Client: The target is an HTH-type transcriptional regulator from Thermococci: MGIEEAKKIILELYANTARRLGQSELIGYIYGALFFSEDPLSLGDISELTGYSLSHVSSAMKVLESVGLVRRIKKPGDRKVYFVATKTFSEWRSSAFYDNIMDNIRETREKLLEALKELEGEESEEAEKLRQKINMALRRNEISEKLLSLIMKFDSEEELLETLEECLKKRK

The starting design is a 67-residue minibinder: SIKEKLDDFFFDLSFYLYNPDGGVTKESIELVKSFLKVLEEALSVEPHENIEEFAEILKEWLEVMEN

Co-folded model of the target and the binder:
């Protein structure tokens, strides 16, 4: 059944998305702590800062690392593992973050287009509503690709900040 | 400050790019609107191709996410 197969594809896409967001509150807190910190942080530092157990922080950190939002570093002469957020355009460009996002964008587009093909010739109200949802998801997918492509055009976050600050200082 | 708005915007952008279908909140929409105003103020002073493109993409984002 074309509609049921399209629903299955969409359900699988949402299940993957929900799985990635299953720790979103803690993951957001950890990433925020790293993003706004001037110093690399260890798992212990993050556990103390966030109030979550070391075990929970470690698990959430693996998720953040796998998607490229954080990376581990080692300080000279220190056996501890520290983490930093991927937060500059150059770091985004050279990290797993760019590759992971681009892979997700392409895979999502392919699945959404496949779901649309399963709906070809279906004229029920249910099919039309599902088609509308798929097309909106394709539109969001396209915007995500445009944003990522634009970010890759900037050499540095500092250059953008300086340009904006200089322009606004000139305005009276 | 502009740096704070920029940091907040890129923090939210990181999550949006990772999950464009599930992570949009009213707070994210207001942050994008606030940052877009900064871009538009800069453009009113001096043209800049990449900032223009940035502003146009954010306008498109808002159109889609608010509807």
């Amino acid at each position: 059944m074309g509609i049921e197969e399209a629903k299955k594809i969409i359900l699988e896409l949402y299940a993957n998305t929900a799985r990635r967001l299953g720790q979103s509150e803690l993951i957001g807190y950890i990433y925020g702590a790293l993003f706004f910190s001037e110093d690399p942080l260890s798992l212990g530092d993050i556990s103390e800062l966030t109030g979550y157990s070391l075990s929970h922080v470690s698990s959430a950190m693996k998720v953040l690392e796998s998607v490229g939002l954080v990376r581990r570093i080692k300080k000279p002469g220190d056996r501890k593992v520290y983490f930093v957020a991927t937060k500059t355009f150059s770091e985004w460009r050279s990290s797993a973050f760019y590759d992971n996002i681009m892979d997700n964008i392409r895979e999502t587009r392919e699945k959404l287009l496949e779901a649309l093909k399963e709906l070809e010739g279906e004229e029920s109200e249910e099919a039309e509503k599902l088609r509308q949802k798929i097309n909106m998801a394709l539109r969001r997918n396209e915007i995500s690709e445009k944003l990522l492509s634009l970010i890759m055009k900037f050499d540095s976050e500092e250059e953008l900040l300086e340009t904006l600050e200089e322009c606004l200082k000139k305005r009276k | 400050s502009i740096k704070e708005k920029l940091d907040d915007f890129f923090f939210d952008l990181s999550f949006y790019l990772y999950n464009p279908d599930g992570g949009v909140t009213k707070e994210s929409i207001e942050l994008v609107k606030s940052f877009l105003k900064v871009l538009e103020e800069a453009l009113s002073v001096e043209p800049h191709e990449n900032i223009e493109e940035f502003a146009e993409i954010l306008k498109e984002w808002l159109e889609v996410m608010e509807n």

How does it sit?

Consultant: All structures and outcomes here are computed predictions, not laboratory measurements. The binder has three helices. The first lays F10, F11 and L17 against target residues including Y31, F89, W92 and I101. The second runs along target L164 to R171, and the third along target R139 to F154.

Client: The first trial changes the binder by A42K+E46Y+V64L. What happens?

Consultant: Predicted binding is much weaker. Binder A42 touches target C167, E46 pairs with target K170, and V64 rests against target R139 and I143. With all three enlarged, no reliable pose emerges, so the cause cannot be singled out.

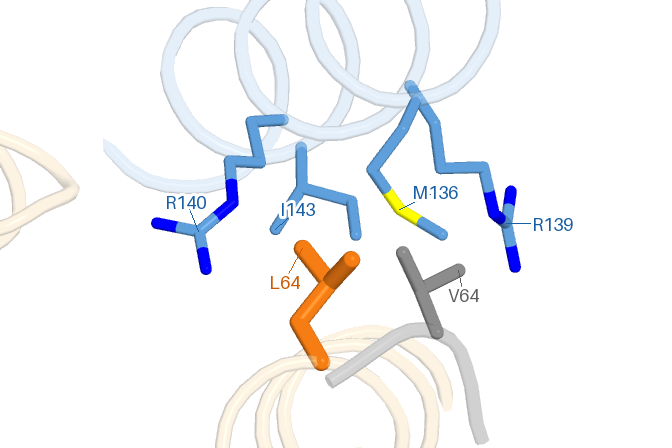
V64L near target R139 and I143, with the old side chain gray, the new one orange and target residues blue. Each close-up shows one of several predicted models, with close polar atoms joined by dashes; the description keeps to bonds found in a majority of the models.

Client: What about F10H+D21E?

Consultant: It is a poorer predicted binder. On the target, F10 reaches F89, W92, I151 and L160, whereas histidine keeps only F89. Binder E21 preserves the salt bridge to target R140, so the likelier cost is a smaller, more polar ring in a hydrophobic patch.

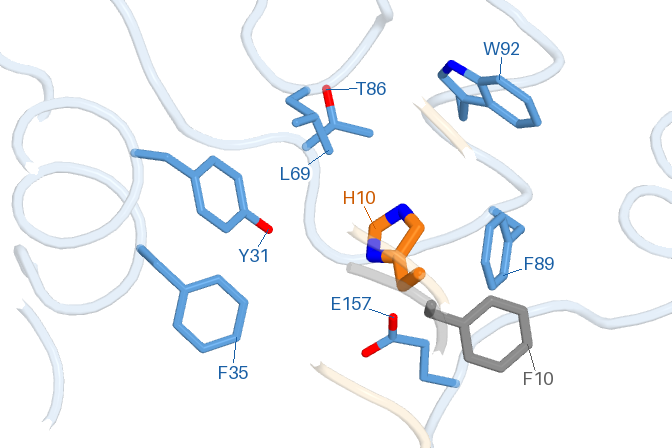
F10H with target F89 and W92.

Client: And K3P+L6Q+L17T?

Consultant: This is far inferior by the score, and its placement is uncertain. In the incumbent, K3 and L6 touch target L161, while L17 meets target I101 and S144. Proline may disturb the first helix, and the other changes make hydrophobic contacts more polar.

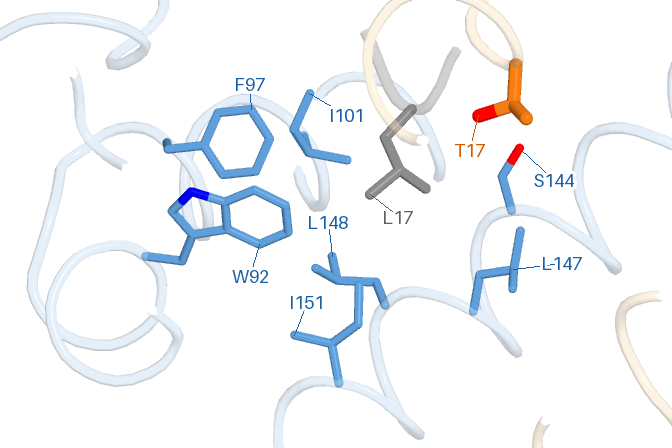
L17T overlaid on the incumbent's pose, near target I101 and S144.

Client: How does F15Y+E60K fare?

Consultant: Predicted binding is about the same, so the incumbent stays. Binder Y15 trades packing on target I27, G28 and Y31 for a hydrogen bond to the backbone of target S24. Binder K60 gives up salt bridges to target R139 and K146 and faces a like charge. Either these effects offset each other or both are small.

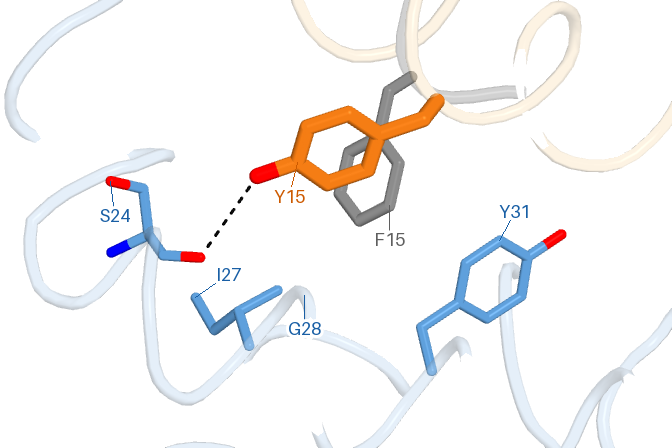
F15Y with target S24, I27 and Y31.

Client: What does D7Y+L17Q+L39H do?

Consultant: It is expected to reduce affinity sharply, and the model cannot place it with confidence. Tyrosine removes a charge near target E157, but the binder also loses the leucines that meet target I101 and L164. Polar replacements plausibly suit those hydrophobic partners poorly.

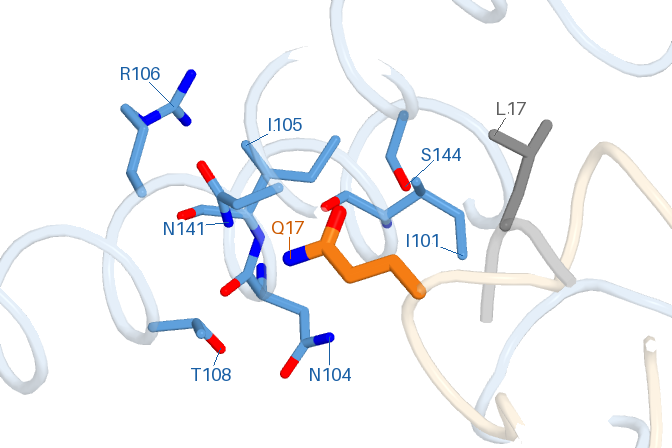
L17Q overlaid on the incumbent's pose, near target I101 and S144.

Client: And Y18I+L39D?

Consultant: The predicted effect is strongly negative, with no dependable pose. Binder Y18 normally lies against target V67 and I101, and L39 against target L164. Putting a charge beside that leucine could be costly, though the two changes are not separated.

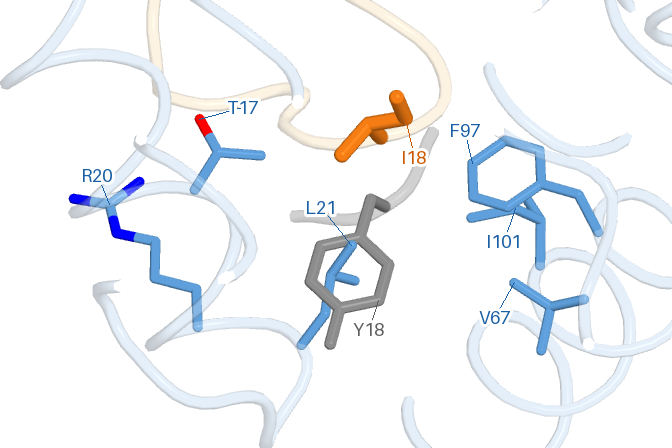
Y18I with target V67 and I101.

Client: What about Y18W+N50D?

Consultant: It is level by the score and is not kept. Binder W18 retains target V67 and I101 and adds target R20, while D50 touches target F154 as asparagine does. The larger ring seems to fit without helping.

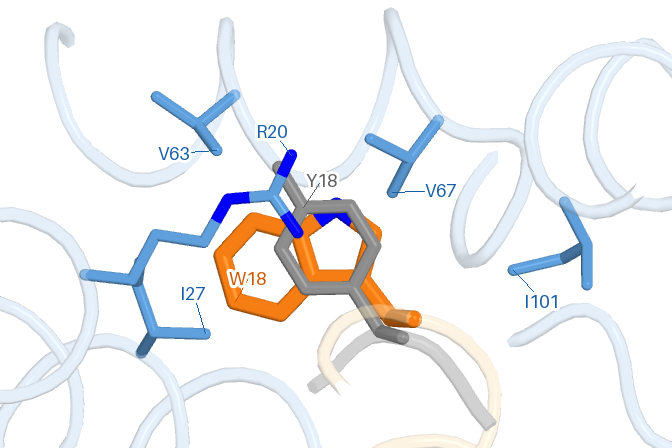
Y18W with target R20, V67 and I101.

Client: How about L13K+F15W+L17A?

Consultant: That is a much poorer predicted binder, without a trustworthy pose. Lysine puts a charge where binder L13 meets target I151, tryptophan adds bulk near target Y31, and alanine removes most of the side chain facing target I101. Any of these might unsettle the helix.

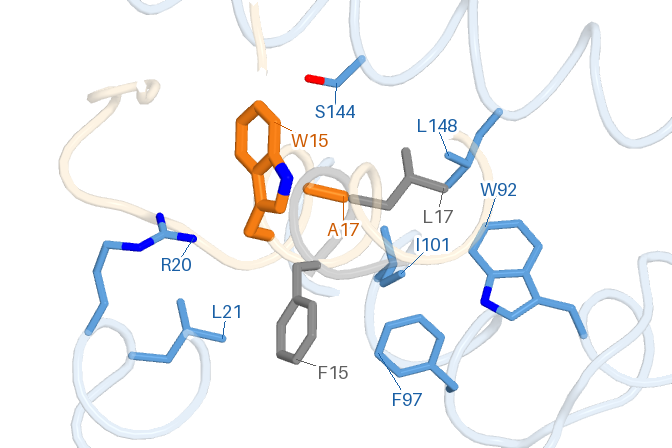
F15W and L17A with target L21, W92 and I101.

Client: What comes of L17I+D21Q?

Consultant: Predicted binding is stronger, and this becomes the incumbent. Binder I17 keeps target I101 and adds target W92, L147 and L148, suggesting that its branched shape fits this hydrophobic pocket. Binder Q21 exchanges the salt bridge with target R140 for hydrogen bonds involving target A137 and R140. Binder F11 also gains target L21 and L69. The two changes share the credit.

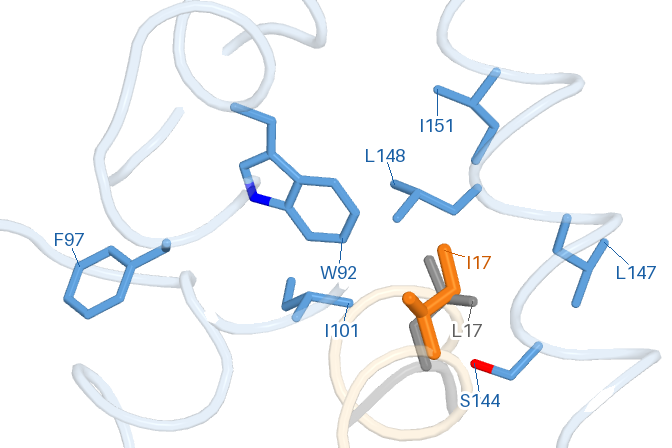
L17I with target W92, I101, L147 and L148.

Client: And F15L+E60V on that incumbent?

Consultant: The predicted effect is neutral, so neither is kept. Binder F15, now against target L21, Q23, V67 and L69, becomes a leucine touching target Y31. Binder V60 keeps target I143 but drops the salt bridges, which again look dispensable.

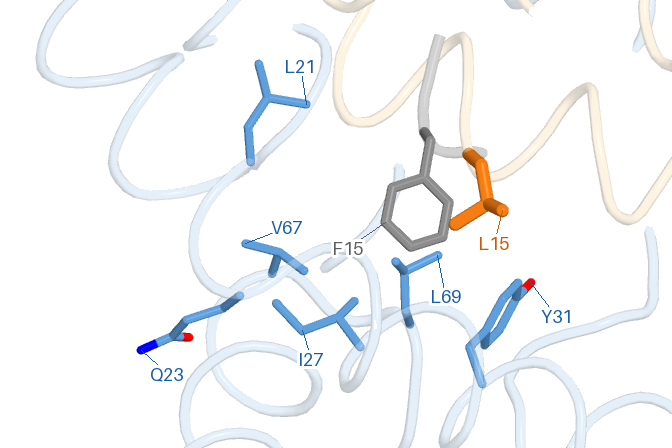
F15L with target Y31, V67 and L69.

Client: What about A42L+E46V?

Consultant: It is inferior by the score. Binder position 42 shifts from target L168 to L164 and C167. Binder V46 also touches target C167 but forfeits the salt bridge to target K170. Extra hydrophobic bulk apparently does not compensate.

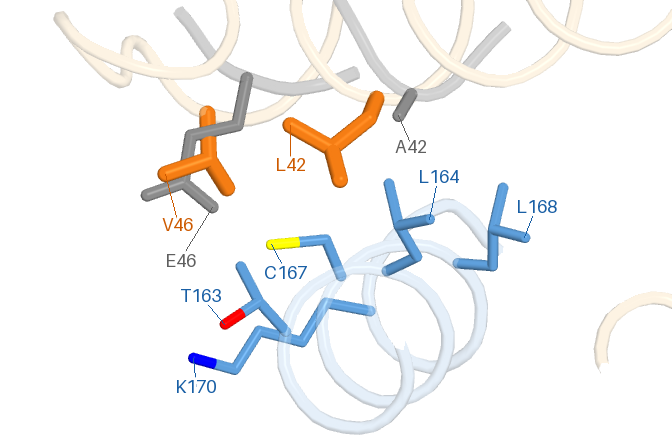
A42L and E46V with target L164, C167 and K170.

Client: And F10Y+E27N+E53M?

Consultant: Predicted binding is weaker. Binder Y10 keeps target F89 and W92 and adds a hydrogen bond to the latter. However, N27 loses touch with target R20, and M53 packs against target K153 without the former salt bridge. Lost charge complementarity or a hydroxyl in a hydrophobic site could be responsible.

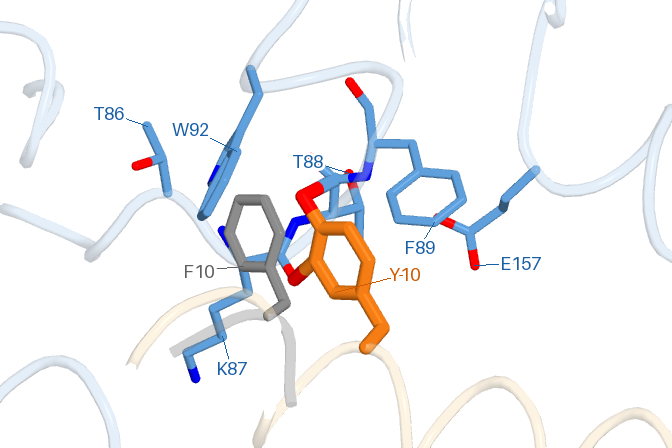
F10Y with target F89 and W92.

Client: How does P20R+I51W+M65Q do?

Consultant: The predicted effect is heavily negative, and the pose is unresolved. Binder P20 and M65 both touch target R140, and I51 sits against target T163 and L164. Arginine could repel target R140, and tryptophan could crowd its site.

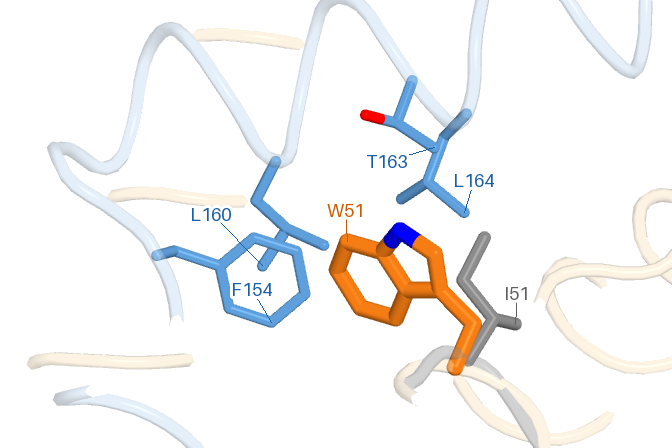
I51W overlaid on the incumbent's pose, near target T163 and L164.

Client: What about D12L+Y16F+M65Q?

Consultant: It is a better predicted binder and becomes the incumbent. Binder Y16 only grazes target S144, whereas F16 settles against target I143, S144 and L147, perhaps because it has no hydroxyl to bury. Binder Q65 now hydrogen bonds to target R140, while L12 loses the salt bridge to target R20 and just brushes target L21. No change is isolated, but M65Q alone seems unlikely to explain the previous trial.

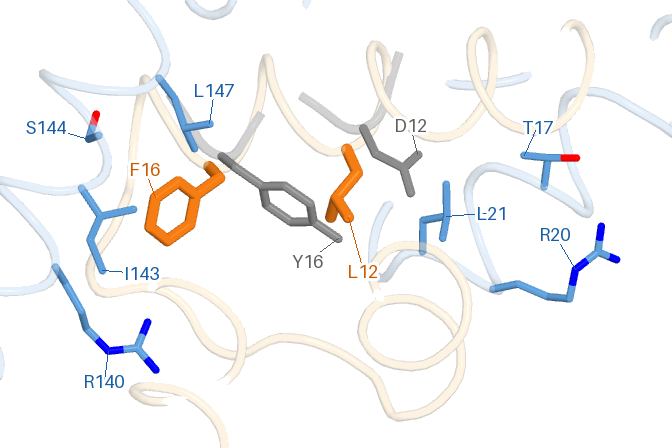
Y16F and D12L with target R20, L21, I143 and L147.

Client: And Y18K+E27D+A42S?

Consultant: This is expected to enhance affinity, and all three changes carry forward. Binder K18 keeps target S66 and V67 and reaches target I101, presumably through its hydrocarbon stem. Binder D27 still meets target R20, and S42, like alanine, only skims the helix around target L164. These small contact differences do not clearly explain the gain.

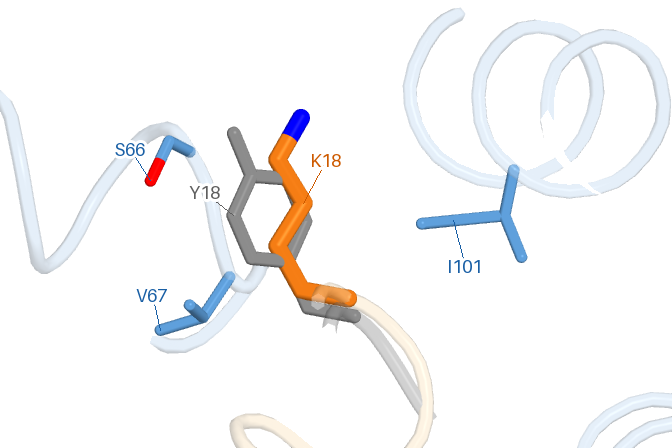
Y18K with target S66, V67 and I101.

Client: What does L36K+S44E do?

Consultant: Predicted binding is essentially unchanged, and the incumbent stays. Binder position 36 makes no lasting target contact either way. Binder E44 gains a salt bridge to target R171, but such peripheral pairs may add little in water.

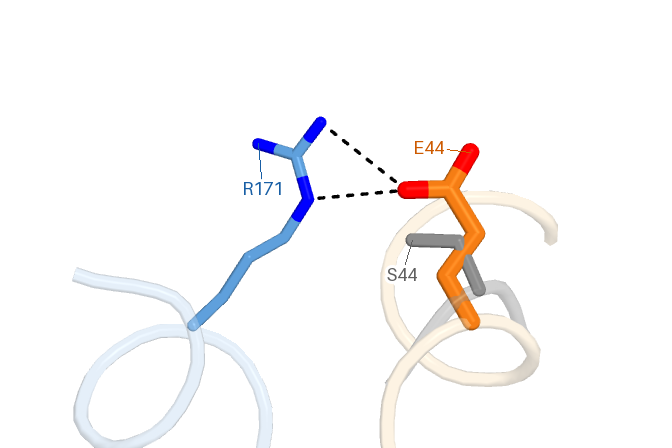
S44E with target R171.

Client: And L36K+N67S?

Consultant: It is an equivalent predicted binder and is not adopted. Binder K36 again stays clear of the target, and shortening the terminal N67 loosens its contact with target M136 at no evident cost.

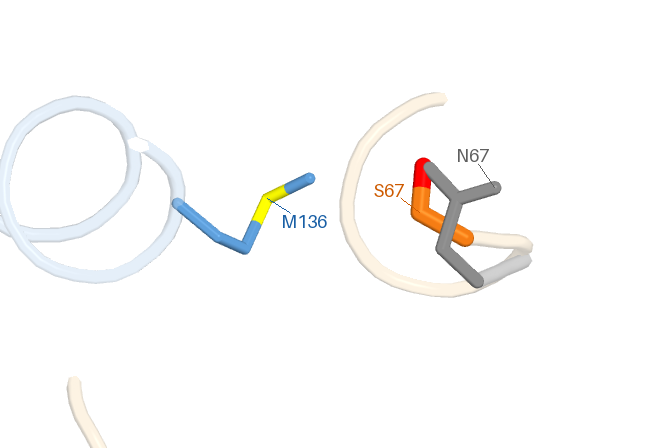
N67S with target M136.

Client: Which design is best overall?

Consultant: The one carrying D12L+Y16F+L17I+Y18K+D21Q+E27D+A42S+M65Q. It is a far better predicted binder than the start, with a confidently modelled interface: SIKEKLDDFFFLLSFFIKNPQGGVTKDSIELVKSFLKVLEESLSVEPHENIEEFAEILKEWLEVQEN

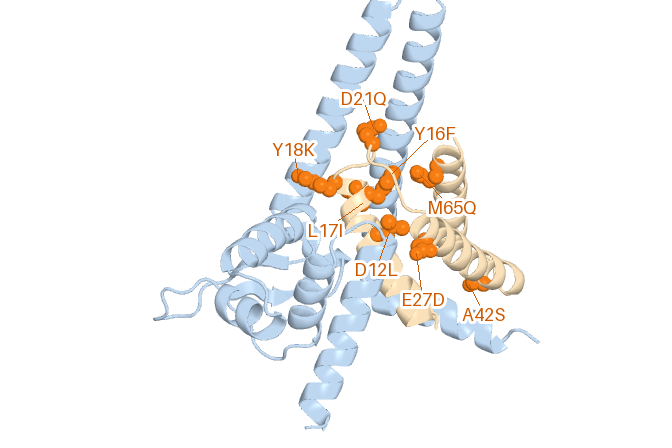
The final complex, with the target pale blue, the binder pale orange and changed side chains as orange spheres.

Client: What does this target want from a binder?

Consultant: The predictions favor a hydrophobic face on the first helix: F10 against target F89 and W92, F11 against target L21 and Y31, F16 against target I143 and L147, and I17 against target I101 and L148. Leucines at binder positions 13 and 39 cover target I151 and L164. Around this core, they favor Q21 and Q65 hydrogen bonding near target R140, a small residue at binder position 42, and acids at 27, 46 and 53 facing target R20, K170 and K153. Binder positions 15, 36 and 60 look tolerant, and 18 accepts either a large ring or lysine.

Because the changes come in groups, these preferences are inferences. The predictions argue against polar or truncated side chains at binder position 17, polar ones at 10 and 39, added bulk at 42 or 51, and relying on extra salt bridges at the rim.